# Side-chain changes in a minibinder against diadenosine hexaphosphate hydrolase

The target was diadenosine hexaphosphate hydrolase from *Thermus thermophilus*: MELGAGGVVFNAKREVLLLRDRMGFWVFPKGHPEPGESLEEAAVREVWEETGVRAEVLLPLYPTRYVNPKGVEREVHWFLMRGEGAPRLEEGMTGAGWFSPEEARALLAFPEDLGLLEVALERLPL

The starting design was a 76-residue minibinder: MTKEELAKLFEERDVVVDIRREDEDIPSQVQPGSVIALETGISAEDLERAAKELPGEKYVEVEFGGFVYTFRRFGQ

Structure prediction before any mutation:
């Protein structure tokens, strides 16, 4: 079991932050926690490292689980966040951007990410 | 040059593109120049002009489809 932490990040226009990975899929920013780091701290750091967005955690969402092609189980803990600003590319990513919920639904390929988006929208204040 | 050849050139030169709406001041997206060359309707002529001008400039702007595409070298 490998742990991950990530963010479902919205700006004031209620657009969500997505990354395009090296395989071309649009996904939420996430990564592995570092030693001594809480999952919340890891999520904030990974959002910043991957996109240049400094985000504030609003509340935890629910974890997702999958088995990668090498047979390793991964459990990702997600946090609803707010952030602003022009995104930047981290090395190895092929895109980053703020997208409306409609745009995000069209871009997200995985059912678990689509489910996260809808729960996050239900929970997002105002 | 074709858009495929221009995409390869942008990849080799580490070109990235900031994308903003014409009526906004800051970019909402950033993508590799290779992706922009292949996946947008920007003409091969405009892409080639950006490729030719960029070595002598900090950035080159192209307007298309209600957006401003700012071509630049990665890290600038």
């Amino acid at each position: 079991m490998e742990l991950g932490a990530g963010g479902v990040v919205f700006n004031a226009k209620r657009e969500v932050l997505l990354l395009r990975d090296r395989m071309g899929f649009w996904v939420f920013p996430k990564g592995h926690p570092e030693p001594g780091e809480s999952l919340e701290e890891a999520a904030v750091r990974e959002v910043w490292e991957e996109t240049g967005v400094r985000a504030e955690v609003l509340l935890p969402l629910y974890p997702t689980r999958y088995v990668n092609p090498k047979g390793v189980e991964r459990e990702v803990h997600w946090f609803l966040m707010r952030g602003e600003g022009a995104p930047r590319l981290e090395e190895g990513m092929t895109g980053a951007g703020w997208f409306s919920p409609e745009e995000a639904r069209a871009l997200l390929a995985f059912p678990e990410d689509l489910g996260l988006l809808e729960v996050a929208l239900e929970r997002l204040p105002l | 040059m074709t858009k495929e050849e221009l995409a390869k050139l942008f990849e080799e030169r580490d070109v990235v593109v900031d994308i903003r709406r014409e009526d906004e001041d800051i970019p909402s997206q950033v993508q590799p120049g290779s992706v922009i060359a292949l996946e947008t309707g920007i003409s091969a002529e405009d892409l080639e002009r950006a490729a030719k001008e960029l070595p002598g400039e900090k950035y080159v702007e192209v307007e298309f489809g209600g957006f401003v595409y700012t071509f630049r070298r990665f890290g600038q």

The site consisted mainly of target strands and their adjoining loops. The binder's second strand ran alongside a target strand, with backbone hydrogen bonds from S28 to target W98 and from V30 to target A96. Its side chains also met the target: Q29 lay against G97 and F99, V30 against R88 and L89, and P32 against L89 and T94. In the preceding binder loop, I26 and P27 rested on target G85 and A86. Salt bridges joined binder R21, E24 and E39 to target E15, K13 and R20, respectively, although R21 also sat near the like charge of K13.

All structures and outcomes were computed rather than measured, so every effect on binding should be read as a prediction.

## 1. P32->L/G41->D

The P32->L/G41->D mutant looked like a large improvement in predicted binding over the starting design. In the second strand, L32 kept proline's contacts with target L89 and T94 and added a backbone hydrogen bond to T94, while binder Q31 settled against target G95. Proline lacks an amide hydrogen, so replacing it plausibly let the strand pairing extend. Binder loop position 41 made no lasting target contact as either residue, but the two changes were not tested separately. Both were carried forward.

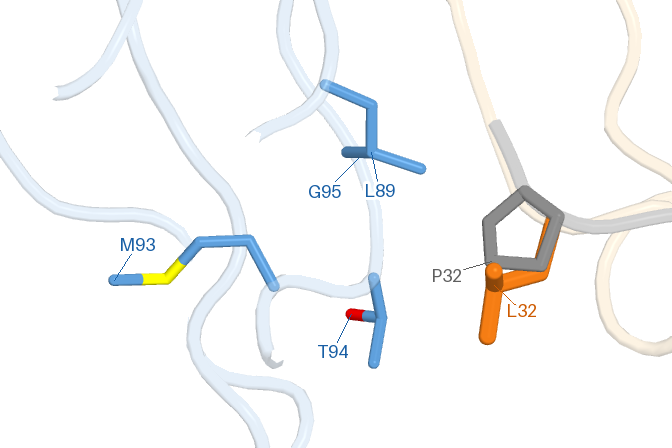
P32->L is shown with target L89, M93, T94 and G95, with the old side chain in gray, the new one in orange and target residues in blue. The close-ups each come from a single predicted structure, whose polar contacts are dashed; a bond that most other predictions lack is treated as absent in the text.

## 2. E24->G/Q29->E

Binding was next examined for E24->G/Q29->E, and the predicted result was a large loss relative to the running best. Binder E24 had formed a salt bridge from its loop to target K13, and Q29 had lain against target G97 and F99. The variant could not be placed reliably on the target, leaving no new contacts to interpret. Losing the bridge, loosening the loop with glycine and charging the strand could each have contributed. Neither change was kept.

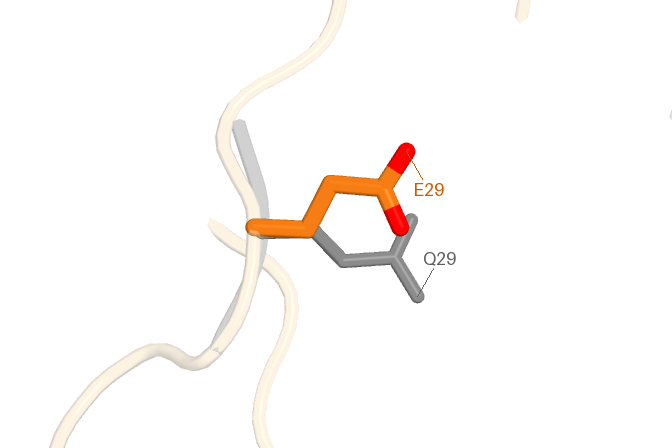
Q29->E is shown with the old binder superimposed on the new pose, with no target residue near enough to draw.

## 3. L32->I

The verdict on L32->I was that it probably made a better binder, as modelled. Isoleucine preserved the backbone hydrogen bond and packing with target T94 but gave up the contact with target L89. Elsewhere, binder V16 met L89, F74 met target E91, and Q31 formed a hydrogen bond to target R20. Beta-branched residues favor strand conformations, so isoleucine may have steadied the paired strand and helped the rest of the binder settle. This design became the running best.

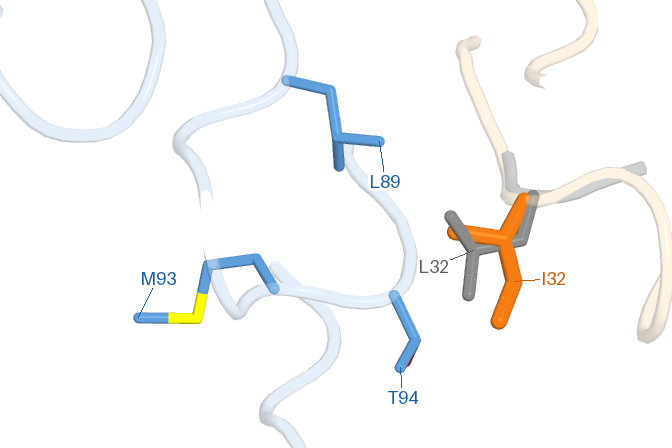
L32->I is shown with target L89, M93 and T94.

## 4. S28->Y/Q29->E

It was S28->Y/Q29->E that was evaluated next, and the resulting binder was predicted to be looser than the running best. Y28 retained the backbone bond to target W98, its ring adding no contact, and E29 still lay against target G97 and F99. Binder V30 shifted its packing from target R88 to A96, while R21 gained a salt bridge to target E15 and F74 reached target E90. These contacts did not readily explain the loss, although placing a carboxylate against a nonpolar surface may have been costly. The pair was discarded.

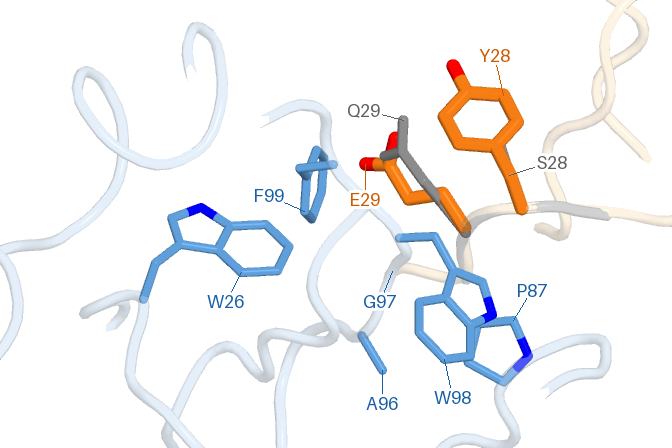
S28->Y/Q29->E is shown with target W26, P87, A96, G97, W98 and F99.

## 5. V30->H

If changed by V30->H, the binder was expected to bind far less strongly. V30 had occupied the middle of the paired strand, bonding through its backbone to target A96 and fitting against target R88 and L89. With histidine there, no dependable binding arrangement emerged. The larger, more polar ring probably could not fit that space while the backbones stayed paired. Valine was retained.

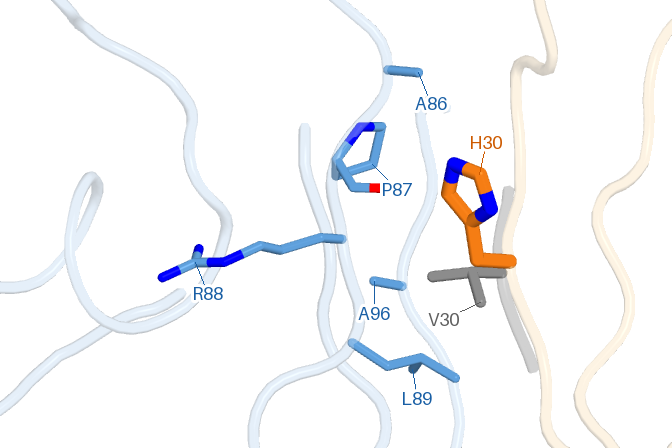
V30->H is shown with target A86, P87, R88, L89 and A96.

## 6. G33->A/G75->K

With G33->A/G75->K in place, predicted binding rose. Neither glycine had made a persistent target contact. A33, in the binder's second helix, made none either, and K75, in the terminal loop, only grazed target E91. Binder R21 gained a salt bridge to target E15, while I26 eased away from target A86. Alanine may have stabilized the helix, and lysine may have offered a weak attraction to the glutamate, but their contributions could not be separated. Both entered the running best.

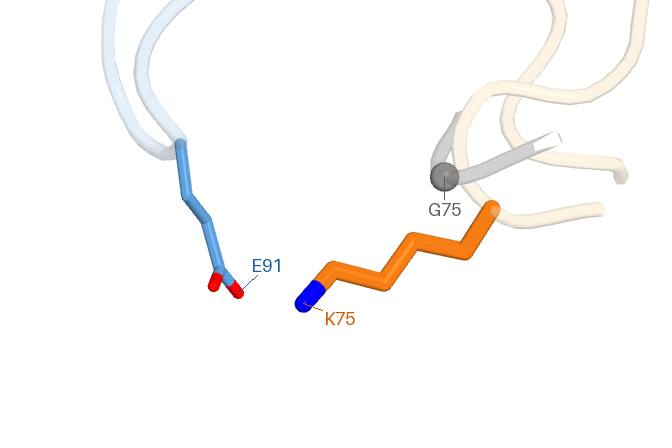
G75->K is shown with target E91.

## 7. V30->W

The V30->W mutant looked like a large step backward in the prediction. Valine's packing against target R88 and L89 and its backbone bond to target A96 gave way to a complex too uncertain to interpret. Since both histidine and the more hydrophobic tryptophan fared badly, excess bulk or the loss of beta branching seemed a likelier cause than polarity alone. The change was dropped.

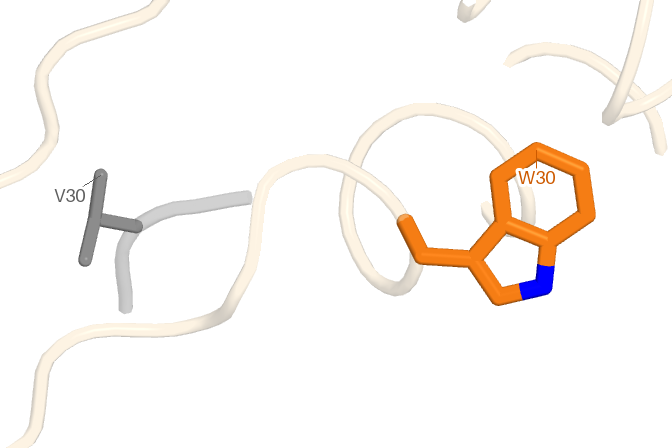
V30->W is shown with the old binder overlaid on the new pose, with no target residue within drawing range.

## 8. I26->T/V35->Q

For I26->T/V35->Q, computed binding was about on a par with the running best. Binder I26 had only brushed target A86, whereas T26 rested against it. In the second helix, V35 had scarcely reached target R20, whereas the longer Q35 lay against it and formed a hydrogen bond. The closer contacts brought no evident benefit, perhaps because polar groups must give up bonds to water to make them. The running best stood.

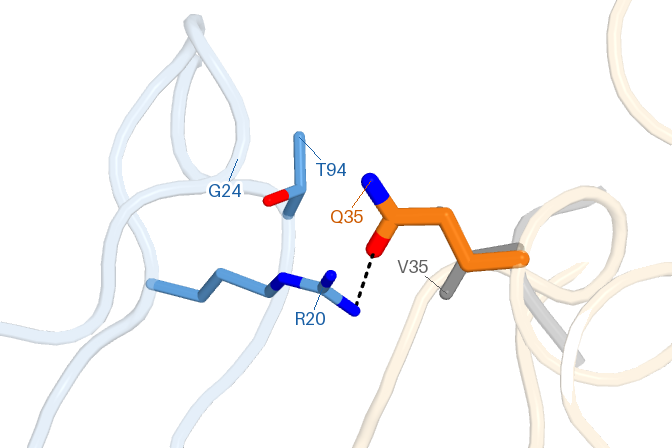
V35->Q is shown with target R20, G24 and T94.

## 9. V35->A

The computed verdict on V35->A was that it was probably a neutral change. Alanine, like valine, made only glancing contact with target R20. Binder I26 regained its packing on target A86, and R21 lost its bridge to target E15. Together with the previous round, this suggested that binder position 35 contributed little and that the R21 bridge could lapse without obvious cost. The change was not adopted.

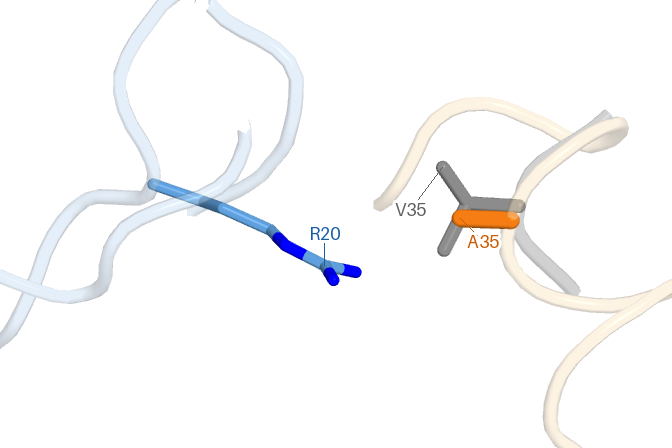
V35->A is shown with target R20.

## 10. Q31->H/I32->Y

It was Q31->H/I32->Y that came under evaluation here, and the modelled binder held the target more loosely than the running best did. Binder Q31 had hydrogen-bonded to target R20 and lain against target W26 and G95, of which H31 kept only W26. Y32 preserved the backbone bond and packing with target T94 and also reached target L89. Binder I26 gained packing on target A86, but R21 and F74 lost their contacts with target E15 and E91. The loss of glutamine's hydrogen bond was a plausible cause, though tyrosine's bulk could also have mattered. Both changes were set aside.

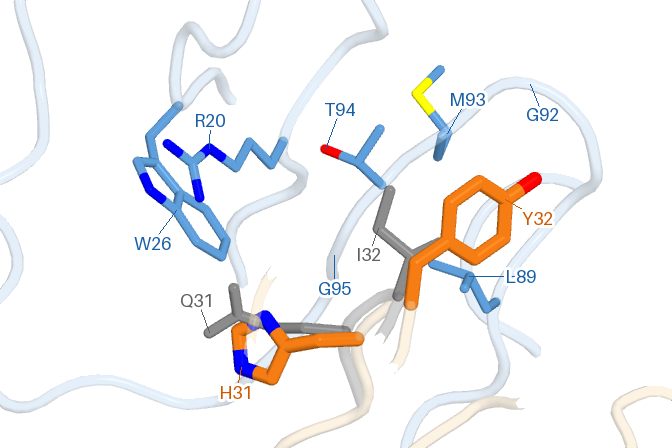
Q31->H/I32->Y is shown with target R20, W26, L89, G92, M93, T94 and G95.

## 11. E24->Q/E39->D

If given E24->Q/E39->D, the binder was predicted to bind much less strongly. The shorter D39, in the second helix, maintained the salt bridge to target R20. Neutral Q24, however, hardly reached target K13, and binder R21 lost both its proximity to K13 and its bridge to target E15. The contacts pointed to disruption of this cluster of charges, in which E24 may have offset the repulsion between R21 and K13, although a cost from D39 could not be excluded. Both glutamates stayed.

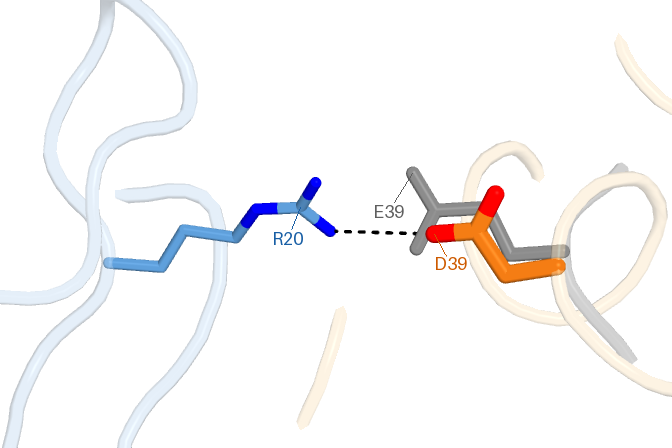
E39->D is shown with target R20.

## 12. Q29->E

With Q29->E alone in place, modelled binding fell. E29 still lay against target G97 and F99, but binder V30 again traded target R88 for A96, and R21 moved away from target K13 and E15. Glutamate has nearly the shape of glutamine, so the likely penalty was partial burial of a charge with no compensating partner. This isolated result suggested that the same change had contributed to the losses in rounds 2 and 4. Glutamine was kept.

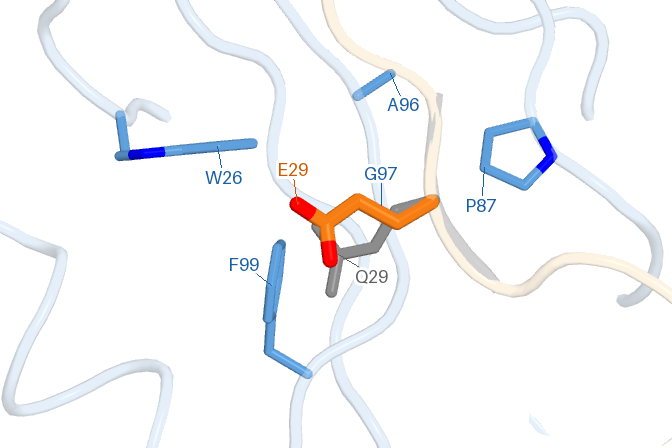
Q29->E is shown with target W26, P87, A96, G97 and F99.

## 13. P27->Y/Q29->I

The P27->Y/Q29->I mutant looked like a major setback for predicted binding. Binder P27 had rested on target A86 and Q29 on target G97 and F99, but the variant found no trustworthy placement. Proline may have shaped the loop's entry into the paired strand, or isoleucine may have fitted poorly at position 29. The round could not distinguish these explanations, and neither change was retained.

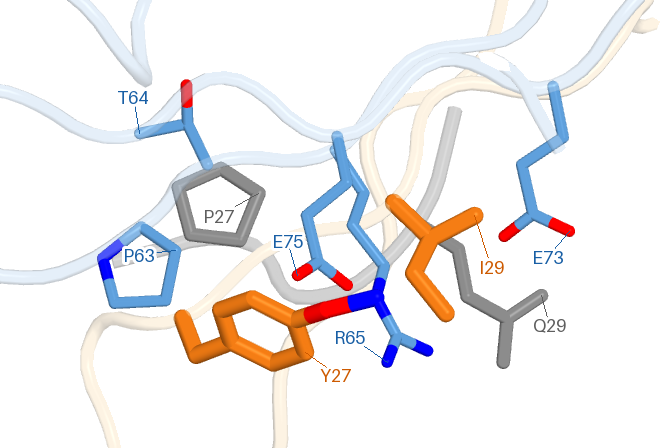
P27->Y/Q29->I is shown with the old binder superimposed on the new pose, beside target P63, T64, R65, E73 and E75.

## 14. D14->N/R21->P

Binding was examined for D14->N/R21->P, and the computed result was a large loss against the running best. Binder D14, in a loop, had made no consistent target contact, whereas R21, in the first strand, had bridged to target E15. The variant's position on the target was uncertain. Because that bridge had lapsed harmlessly in round 9, distortion of the strand by proline seemed the more plausible cause, though an effect of N14 remained possible. The pair was rejected.

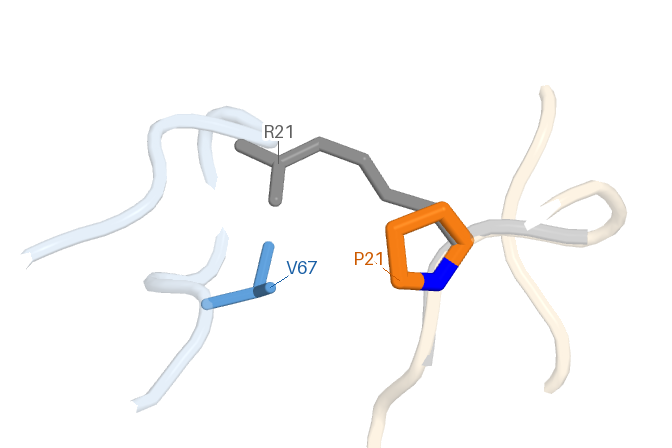
R21->P is shown with the old binder overlaid on the new pose, beside target V67.

## 15. V16->I/E24->K

The prediction for V16->I/E24->K was that it probably made a far worse binder. V16, in the binder's first strand, had touched target L89, and E24 had paired with target K13. No reliable complex was obtained for the variant. Lysine would have set a positive charge near both target K13 and binder R21, a likelier disturbance than isoleucine's extra carbon. Every variant lacking E24 fared far worse, although each carried a second change. The running best was unaltered.

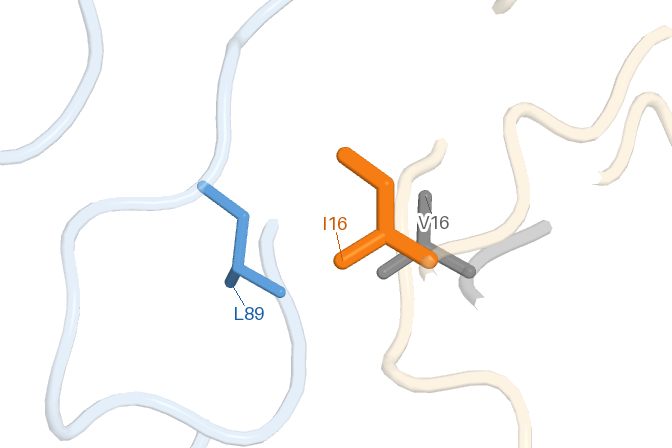
V16->I is shown with target L89.

## What the predictions favored

The best design came from round 6, differed from the start by P32->I/G33->A/G41->D/G75->K, and was predicted to bind far better, through a confidently modelled interface: MTKEELAKLFEERDVVVDIRREDEDIPSQVQIASVIALETDISAEDLERAAKELPGEKYVEVEFGGFVYTFRRFKQ

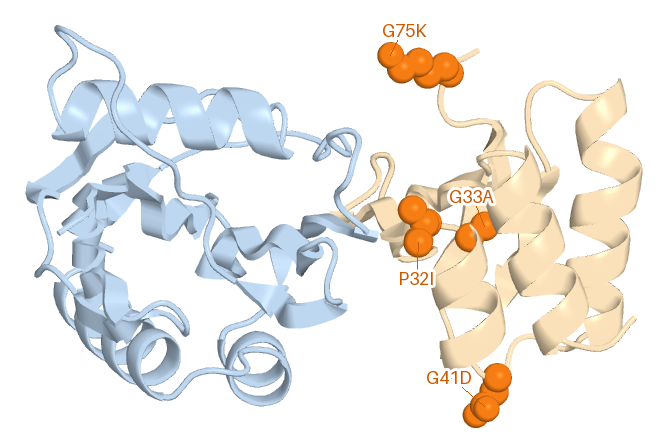
The final complex is shown with the target in pale blue, the binder in pale orange and the side chains that differ from the start as orange spheres.

The predictions favored a binder strand whose positions 28, 30 and 32 paired through the backbone with target W98, A96 and T94. Compact, beta-branched side chains suited this strand: valine at 30 rather than a large ring, and isoleucine at 32 rather than leucine or, apparently, proline. Neutral glutamine was preferred to glutamate at 29, against target G97 and F99, and glutamine at 31 reached target R20, W26 and G95. Binder V16 and F74 covered target L89, while P27 met target A86.

Around the strand, the favored designs kept acidic residues at binder 24 and 39, facing target K13 and R20, with the stronger evidence at 24. Alanine at 33 and lysine at 75 helped as a pair, and position 35 was tolerant. The predictions argued against bulk at binder 30 and negative charge at 29 and, less directly, against removing the charge at 24, replacing P27 or Q31, or putting proline into the first or second strand.